Reshaping an antibody interface on a DUF2267 protein

An aspartate near the start of a helix, flanked by other acidic side chains, was the most distinctive residue of this site on the DUF2267 domain-containing protein from Siculibacillus lacustris. The binder was an antibody Fv, comprising a heavy chain (HC) and a light chain (LC) variable domain. All structures and outcomes came from computation, and none was measured at the bench.

Target sequence: MTLPRDYVRAFQDFEQFLGDLKDSTLLATHNVAYAETRAVLHVFRRRLTAEQGLAFATVLPPLLRALFVEDWPIGAPVARFGDPDDLAAEVAAEREPHNVAPSSAIADVAATLRRHVDRVALDQVLAALPDGARAYWRA

Starting antibody: VH: QVQLVQSGAELKKPGSSVKVSCKASGYIISNYITNWVKQAPGQGLEWIGRIFALKDSIHYNQDFKDKATLTVDKSTNTAYMELSSLRSEDTAVYYCARTLPADMHDWGQGTLVTVSS VL: DIQMTQSPSTLSASVGDRVTITCKASENIDNYLSWYQQKPGKAPKLLIYGASTLHTGVPSRFSGSGSGTDFTLTISSLQPDDFATYYCGQSKSVLRTFGQGTKVEVK

Structure prediction before any mutation:
């Protein structure tokens, strides 16, 4: 089976991201790393309008971008950033009731993201987003 | 279905202590922030404090930091508030409430604690 | 601590009236303001969060407005079920605080 080169590269980049997150934080599996990444991305996107979310998505690798926009309820009220405990609790709630996210989940994903994206581009996009966006992604 | 069920009414003497329970169903209590709120007879709502067991984070209203102790038992999915050195002014209904995302979204039914000699 | 001041403390109204309750914060709380309804013998119930967003299942006759320090809850046409006590609460600070409450009672 032959796939377009861009899709092969996108899959490899995604696997490298999840592997890095898993290995650097001693998570048990790629599935746990995937669920944690999804939760951190989706909690963040609730603080953005659709236009702001698309601006942020431009710096993401292709499959992280797909994950970021997955199941987005466009038109839902935009949330404000809470304190770090409020954000951590919201990330934990995105996991199923039987799974517990690490208390460091946001920082772990942020550190991993900064190793896998153009950091200058990321910081430029975050500067144009609501207050709290830069702090969310600070490793 | 998300639900918070609190322990029953308590009649206590001054100087004693009481431990009020708040059992969660439909979610894992340690993954959320649980608040405690006091309402004295005929009075408004007064925030006591909150506990986030996932991060071992507890915050108290200054007026309650020597009165209330907040804990969570993960094995029974239950939050607790202990009030010490009870006085007549501690007579109130006490509520637990879950924060979601930043607001007190889900409330327990309340527990009446009566302190009388 | 962020102090929350509601007015009026008590409001007499009839079914069909437009009711307005105000809440003032001692410092800027952006839109971290919620409104709660409480009936006698019952727990408070979330009505509005983020200053203006109706919680699921809340009738559209309820609305909230304001930002910063000055906030308003409005009931456009009071119904019999709306006679209750209303509280504002701020969530800008980890240390939550409530207004002292506004009792809406039958005129």
């Amino acid at each position: 089976m032959t796939l377009p080169r861009d899709y092969v590269r996108a899959f490899q980049d995604f696997e490298q991201f999840l592997g890095d997150l898993k290995d650097s934080t001693l998570l048990a599996t790629h599935n746990v790393a995937y669920a944690e990444t999804r939760a951190v991305l989706h909690v963040f996107r609730r603080r953005l309008t659709a236009e702001q979310g698309l601006a942020f998505a431009t710096v993401l690798p292709p499959l992280l971008r797909a994950l970021f926009v997955e199941d987005w309820p466009i038109g839902a009220p935009v949330a404000r950033f809470g304190d770090p405990d409020d954000l951590a609790a919201e990330v934990a709630a995105e996991r199923e009731p039987h799974n517990v996210a690490p208390s460091s989940a946001i920082a772990d994903v942020a550190a991993t993201l900064r190793r896998h994206v153009d950091r200058v581009a990321l910081d430029q996009v975050l500067a144009a987003l609501p207050d709290g966006a830069r702090a969310y992604w600070r490793a | 279905q998300v639900q918070l069920v609190q322990s029953g009414a308590e009649l206590k003497k001054p100087g004693s202590s009481v431990k009020v329970s708040c059992k969660a169903s439909g979610y894992i209590i340690s993954n959320y922030i649980t608040n405690w709120v006091k309402q004295a007879p005929g009075q408004g709502l007064e925030w006591i404090g909150r506990i986030f067991a996932l991060k071992d984070s507890i915050h108290y209203n200054q007026d309650f930091k020597d009165k209330a102790t907040l804990t969570v038992d993960k094995s029974t999915n239950t939050a607790y508030m202990e009030l010490s050195s009870l006085r007549s002014e501690d007579t109130a209904v006490y509520y637990c409430a879950r924060t979601l995302p930043a607001d007190m979204h889900d409330w327990g039914q309340g527990t009446l604690v009566t302190v009388s000699s | 601590d962020i102090q929350m001041t509601q007015s009026p403390s008590t409001l007499s109204a009839s079914v069909g009236d437009r009711v307005t309750i105000t809440c003032k914060a001692s410092e800027n709380i952006d839109n971290y303001l919620s409104w709660y309804q409480q009936k006698p013998g019952k727990a408070p119930k979330l009505l509005i969060y983020g200053a203006s967003t109706l919680h699921t299942g809340v009738p559209s006759r309820f609305s909230g407005s304001g930002s910063g320090t000055d906030f308003t809850l409005t009931i456009s046409s009071l119904q019999p079920d709306d006679f209750a006590t209303y509280y504002c609460g701020q969530s800008k600070s980890v240390l939550r605080t409530f207004g002292q409450g506004t009792k809406v009672e039958v005129k």

Numbering runs sequentially along each chain, and residues without an HC or LC label belong to the target. In the starting model, that aspartate, Asp85, formed salt bridges with HC Arg50 and HC Lys55 and a hydrogen bond with HC Ser57. HC Arg50 also reached Asp83 and Asp86, the latter shared with LC Arg96. HC Phe52 lay over Ala88 and Ala89 on the helix, while LC Tyr32 met the preceding loop at Arg80 and Phe81. Each variant was built on the current lead, the best design up to that point, and compared with it.

HC I28T/N31D/L54F was a much poorer predicted binder than the start and gave no reliable pose. In CDR-H1, HC Ile28 had grazed Pro97 and Asn99, and HC Asn31 had rested on Ala92. HC Leu54 in CDR-H2 had met Ser103. Added negative charge near an acidic helix or a bulky ring beside Ser103 could each have been responsible.

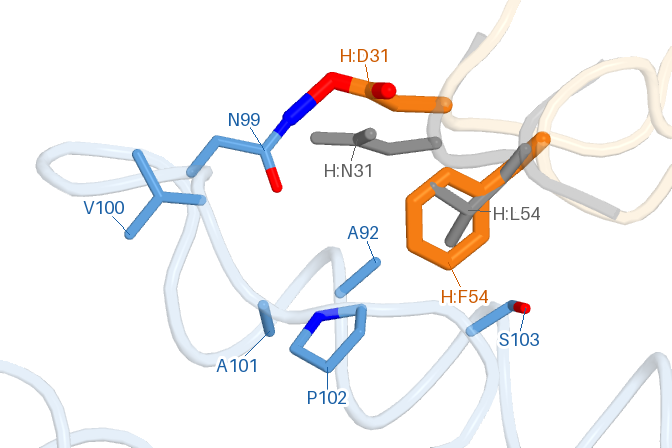
HC L54F and N31D near Ala92, Val100 and Ser103, with old side chains in gray, new ones in orange and target residues in blue. Throughout, dashed lines are the polar contacts of just the one model drawn; a bond that most other predictions lack is treated as absent in the text.

HC L54I/S57D with LC Y32L was predicted to be severely damaging, leaving the antibody's placement uncertain. Aspartate at HC 57 put a negative charge where serine had hydrogen-bonded to Asp85, probably inviting repulsion. The leucine in CDR-L1 lacked tyrosine's ring and hydroxyl for engaging Arg80 and Phe81, and isoleucine changed the shape offered to Ser103.

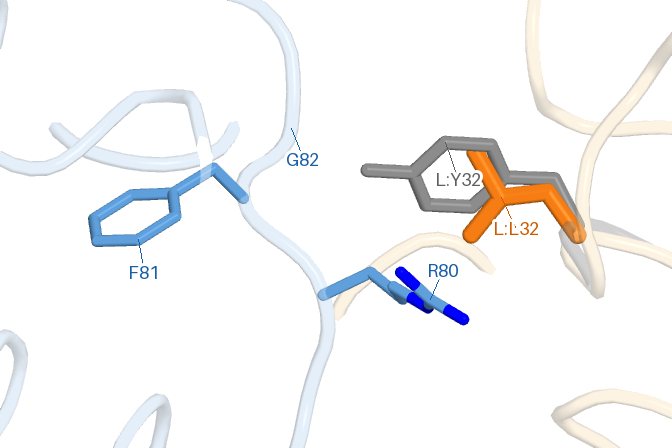
LC Y32L laid onto the starting pose beside Arg80, Phe81 and Gly82.

HC N31I/S57E/P101A also underperformed badly in silico, and no dependable complex emerged. Glutamate again replaced the serine next to Asp85 with an acid. The other swaps made the side chain on Ala92 nonpolar and removed a CDR-H3 proline that had only skimmed Asp86 and Glu90, so charge was just one possible cause.

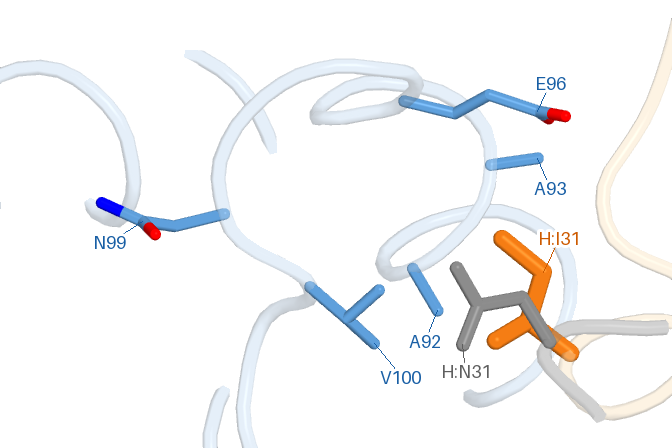
HC N31I near Ala92, Ala93 and Glu96.

HC R50P/S57G with LC R96L brought a large predicted loss. These swaps removed both arginines that had paired with the aspartate cluster, along with the serine hydroxyl bonded to Asp85. The model could not settle on a pose, plausibly because so little remained to complement those charges.

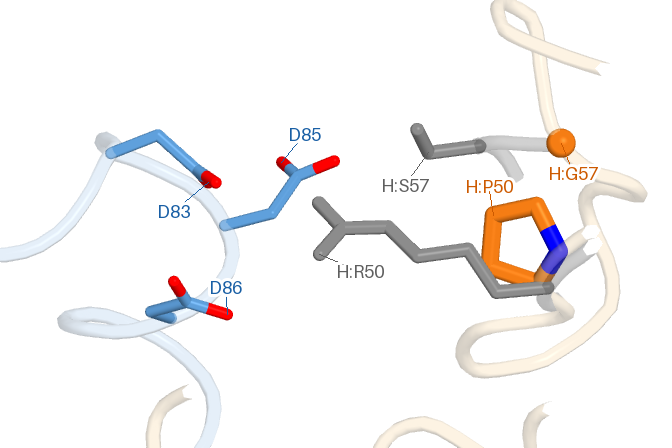
HC R50P and S57G laid onto the starting pose at Asp83, Asp85 and Asp86.

With HC R50T and LC T53V/R96P, the modelled interaction became far weaker and its geometry unclear. HC Ser57 was retained this time, but neither threonine nor proline could supply the arginines' salt bridges. Their removal seemed a likelier cause than the similarly sized valine at the CDR-L2 contact with Pro77.

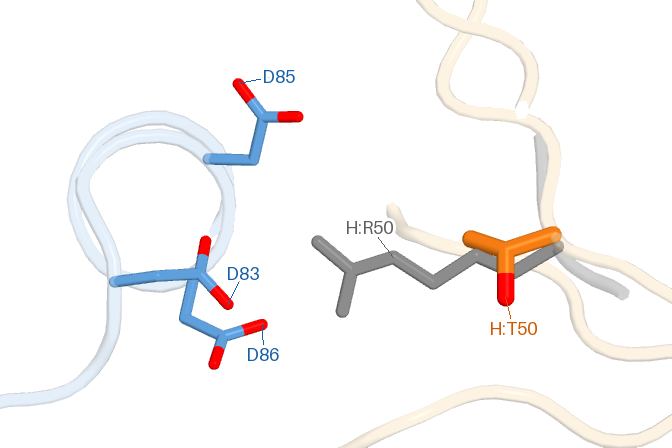
HC R50T laid onto the starting pose near Asp83, Asp85 and Asp86.

HC I33G with LC R96K was a far poorer predicted binder, again without a trustworthy pose. HC Ile33 had lain against Asp85 and Asp86, and glycine left nothing to fill that space. Lysine preserved the charge that had paired with Asp86, though with less reach and fewer hydrogen-bond donors. The start remained the current lead.

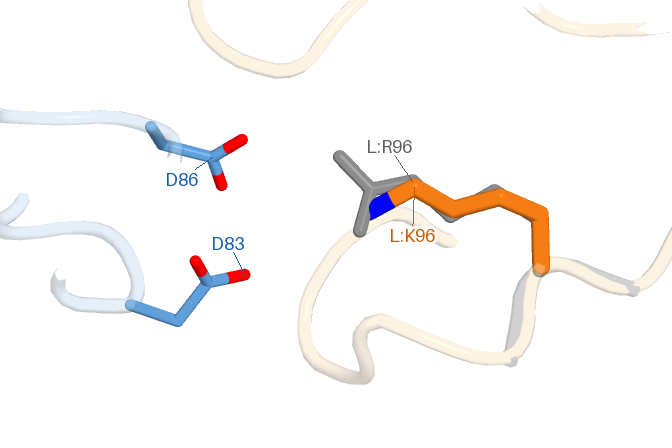
LC R96K laid onto the starting pose near Asp83 and Asp86.

HC K55R with LC Y32W was predicted to be advantageous, and the variant became the current lead. HC Arg55 kept the salt bridge to Asp85 and leaned on Ala88, suggesting that its broad, flat tip suited the helix surface. LC Trp32 stayed against Arg80 but lacked tyrosine's hydrogen bond to the Phe81 backbone.

Nearby, HC Asn31 gained a hydrogen bond to the Ala101 backbone, HC Leu54 reached Ala101 and HC Pro101 settled against Glu90, although HC Arg50 lost its bridge to Asp85. Neither swap could be credited alone.

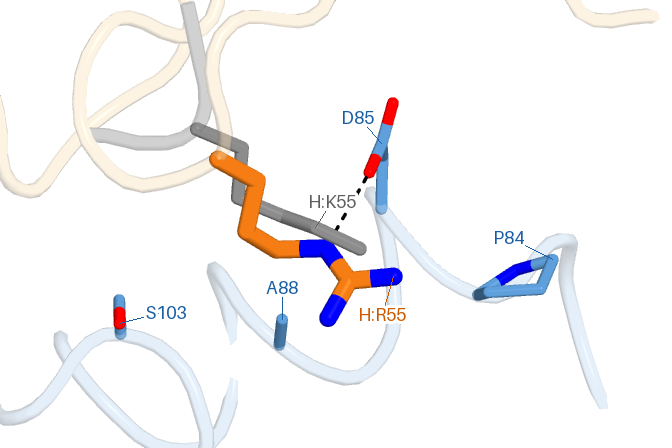
HC K55R beside Pro84, Asp85, Ala88 and Ser103.

HC Y32H with LC T53N outperformed the current lead in silico, and both swaps were carried forward. Like the tyrosine, HC His32 rested on Ala93, but it added a hydrogen bond to Glu96, perhaps because the smaller ring placed a donor at a suitable distance. LC Asn53 lay against Pro77, where threonine no longer had a steady contact. HC Ile28 also reached Glu96, while the recent contacts of HC Asn31 with Ala101 and HC Pro101 with Glu90 faded.

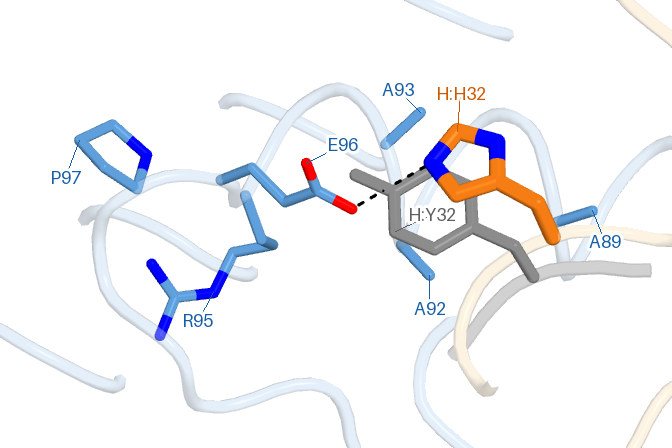
HC Y32H near Ala92, Ala93 and Glu96.

HC F52Y/S57L/D103N was predicted to be highly damaging and produced no credible pose. HC Phe52 had covered Asp85, Ala88 and Ala89, where an extra hydroxyl may have fitted poorly. Leucine could not reproduce the hydrogen bond from HC Ser57 to Asp85. HC Asp103 had no steady target contact at this stage, so contacts said little about its part.

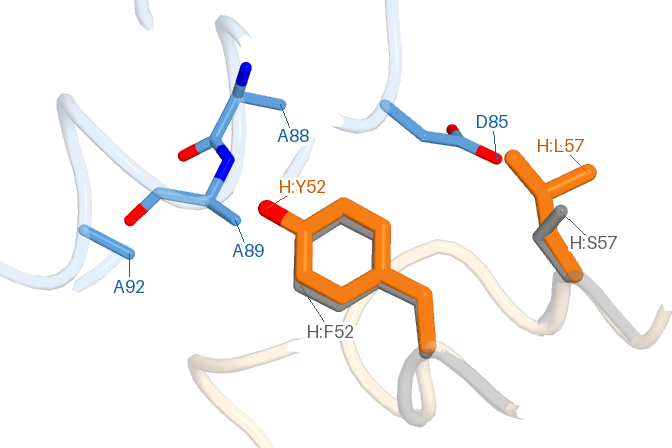
HC F52Y and S57L laid onto the current lead's pose near Asp85, Ala88 and Ala89.

HC H32Y/L54G gave a large predicted loss. The restored tyrosine lay on Ala92 and Ala93 and hydrogen-bonded to Asn99 and the Ala92 backbone, but histidine's bond to Glu96 was gone. Glycine traded leucine's packing on Ala101 and Ser103 for a backbone hydrogen bond to Ser103.

HC Arg98 gained a salt bridge to Glu96, whereas HC Ile28, HC Asn31 and LC Trp32 each lost packing. The new polar contacts apparently failed to compensate, a reminder that added hydrogen bonds need not improve a design.

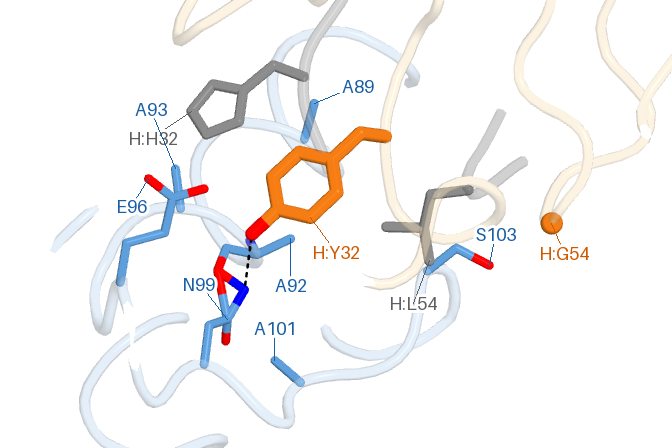
HC H32Y and L54G among Ala92, Ala93, Glu96, Asn99 and Ser103.

HC A102L with LC W32Y/L95T was a better predicted binder and took over as the current lead. In CDR-H3, alanine had scarcely reached Asp86, whereas HC Leu102 fitted against Arg80, Gly82 and Asp86, probably filling spare room between loop and helix. LC Trp32 had by then been lying along Arg80, Phe81 and Gly82. Tyrosine gave up Gly82 but recovered the hydrogen bond to the Phe81 backbone. HC Ile33 regained packing on Asp86, and neither residue at LC 95 had a steady target contact.

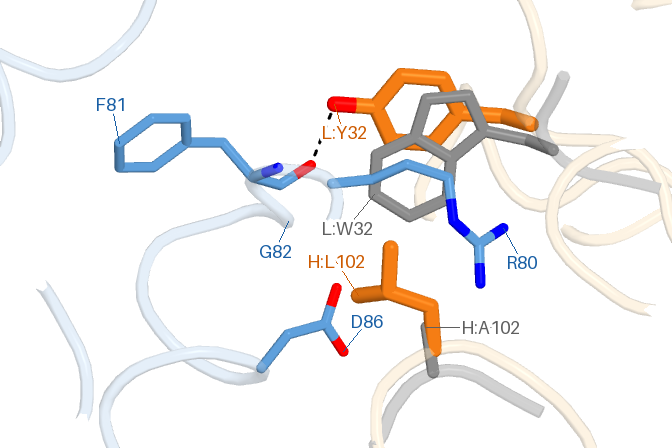
LC W32Y and HC A102L around Arg80, Phe81, Gly82 and Asp86.

HC S30T/P101L/M104F with LC S93E made the modelled interaction stronger, and all four swaps were kept. Only HC Leu101 engaged the target steadily, packing on Glu90 and hydrogen-bonding to Arg80 through its backbone, where proline had merely brushed Asp86 and Glu90. Leucine's reach and greater backbone freedom may have helped, although the other swaps could have acted indirectly.

HC Arg50 recovered its bridge to Asp85. The gain came despite LC Arg96 losing its bridge to Asp86, and despite lost packing of HC His32 on Ala93 and HC Leu54 on Ala101.

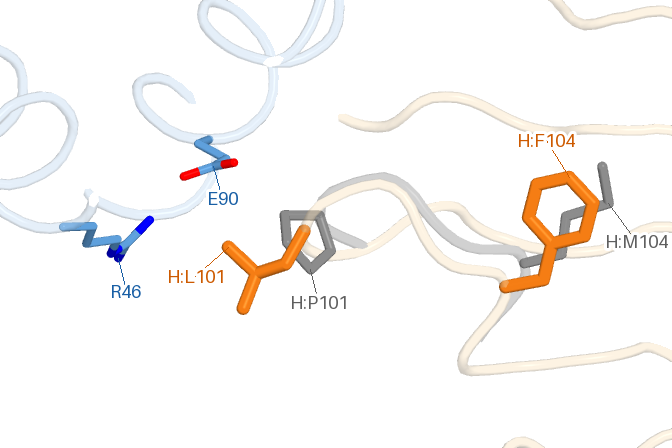
HC P101L and M104F with the target's Arg46 and Glu90.

HC I33G with LC G50E underperformed by a wide margin in silico, with no convincing pose. Glycine again removed the HC Ile33 side chain, which now spanned Asp85, Asp86 and Ala89. LC Gly50 had been just within reach of Arg80, so a glutamate might have offered a salt bridge, but it might equally have lacked room.

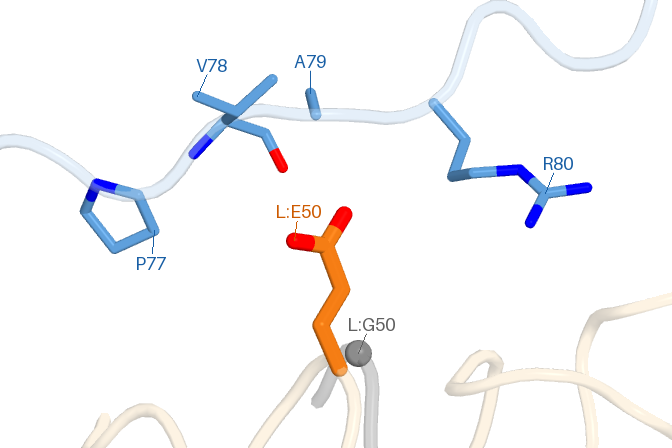
LC G50E near Pro77, Ala79 and Arg80.

HC N31L/D103K with LC S91K led to a steep predicted loss and an unresolved binding mode. In the current lead, HC Asp103 formed a salt bridge with Arg80 and LC Ser91 hydrogen-bonded to it. Replacing both with lysine probably surrounded that arginine with like charge. Leucine also lacked the amide with which HC Asn31 now bonded to Glu96.

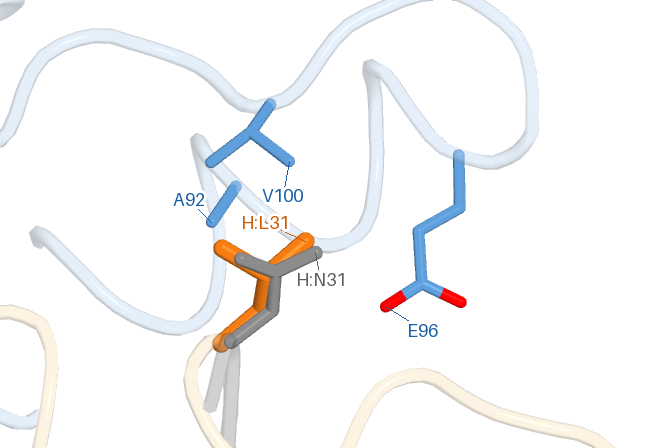
HC N31L laid onto the current lead's pose near Ala92, Glu96 and Val100.

HC N31D/R55G with LC R96Y was a much poorer predicted binder. The antibody shifted on the target, none of the new residues found a steady partner, and LC Ser91 let go of Arg80. HC Arg55 had tied Asp85 to Ala88 and Ser103, including a hydrogen bond to the Ser103 backbone. Losing it, while putting an acid beside Glu96, likely mattered more than replacing LC Arg96, by then only marginally in contact with Asp86.

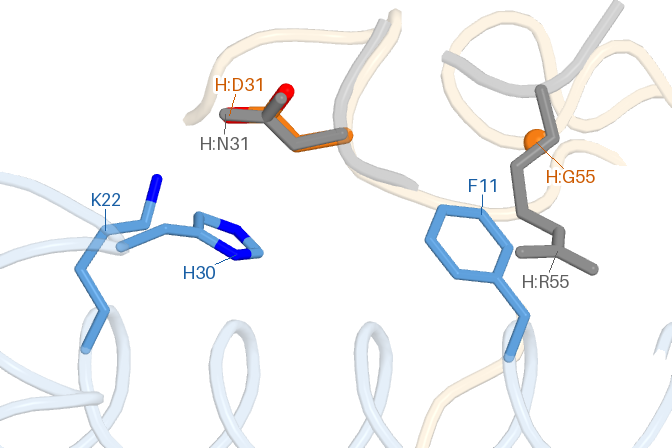
HC N31D and R55G, with the earlier binder laid onto the new pose and the target's Phe11, Lys22 and His30 drawn.

HC N31D/R55I/L102I with LC G50S was predicted to be very damaging, and no pose could be assigned with confidence. An acid once more replaced the partner of Glu96, and isoleucine could not supply the HC Arg55 salt bridge to Asp85. The remaining swaps altered the branching of HC Leu102 and added a side chain near Arg80, with effects that could not be separated.

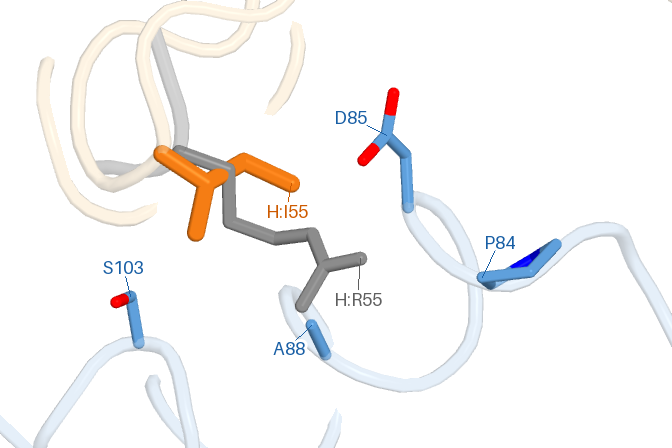
HC R55I laid onto the current lead's pose beside Asp85, Ala88 and Ser103.

HC T99R with LC Y32R left the modelled interaction much weaker. Threonine had only grazed Asp86, while HC Arg99 formed salt bridges with Asp83 and Asp86. However, HC Arg50 lost its own bridge to Asp86, suggesting competition for the same acid. LC Arg32 kept the hydrogen bond to the Phe81 backbone but replaced aromatic packing with a positive charge close to Arg80. Both HC Leu101 and LC Ser91 lost their hydrogen bonds to that arginine.

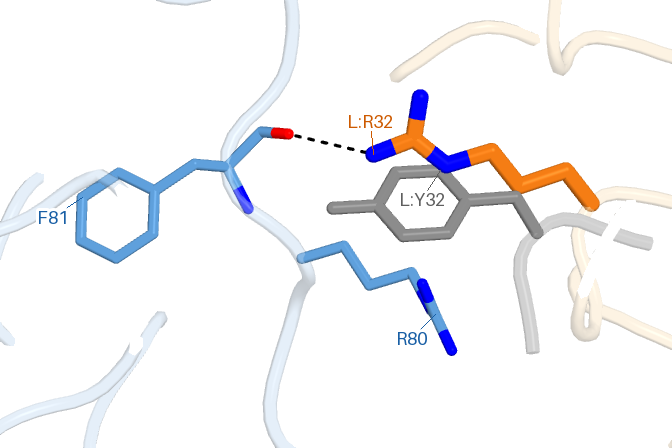
LC Y32R beside Arg80 and Phe81.

The best design overall was therefore the one produced by HC S30T/P101L/M104F with LC S93E. Relative to the start, it carried HC S30T/Y32H/K55R/P101L/A102L/M104F and LC T53N/S93E/L95T. It was a far better predicted binder, with a confidently modelled interface.

Final antibody: VH: QVQLVQSGAELKKPGSSVKVSCKASGYIITNHITNWVKQAPGQGLEWIGRIFALRDSIHYNQDFKDKATLTVDKSTNTAYMELSSLRSEDTAVYYCARTLLLDFHDWGQGTLVTVSS VL: DIQMTQSPSTLSASVGDRVTITCKASENIDNYLSWYQQKPGKAPKLLIYGASNLHTGVPSRFSGSGSGTDFTLTISSLQPDDFATYYCGQSKEVTRTFGQGTKVEVK

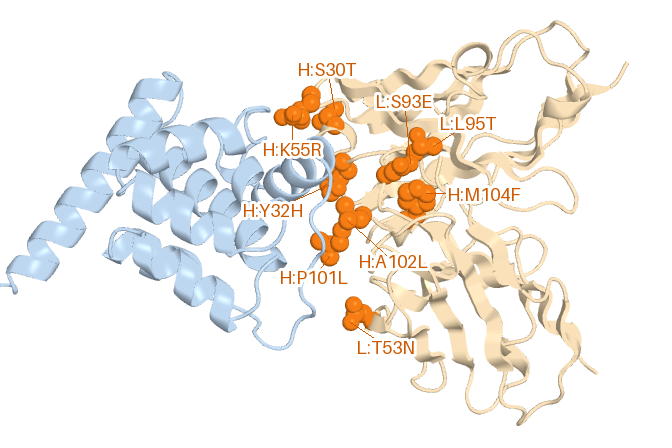
The final complex, with the target in pale blue, the antibody in pale orange and side chains that differ from the start as orange spheres.

Because swaps always came in groups, the lessons for single positions remained inferences. At the Asp83, Asp85 and Asp86 cluster, the predictions favored arginine at HC 50 and HC 55 and a small hydrogen-bond donor at HC Ser57. Along the helix they favored nonpolar packing from HC Ile33 and HC Phe52, with HC Leu54 against Ser103 and neutral donors, HC Asn31 and HC His32, facing Glu96.

Around Arg80, the favored arrangement combined leucines at HC 101 and HC 102, an acid at HC 103, a small hydroxyl at LC 91 and an aromatic ring at LC 32, where tyrosine also bonded to the Phe81 backbone. The predictions argued against acids facing Asp85 or Glu96, positive charges crowding Arg80, and glycine in place of a packed side chain. They also gave reason to leave LC Arg96 alone, since every variant replacing it fared badly, even once its salt bridge had faded.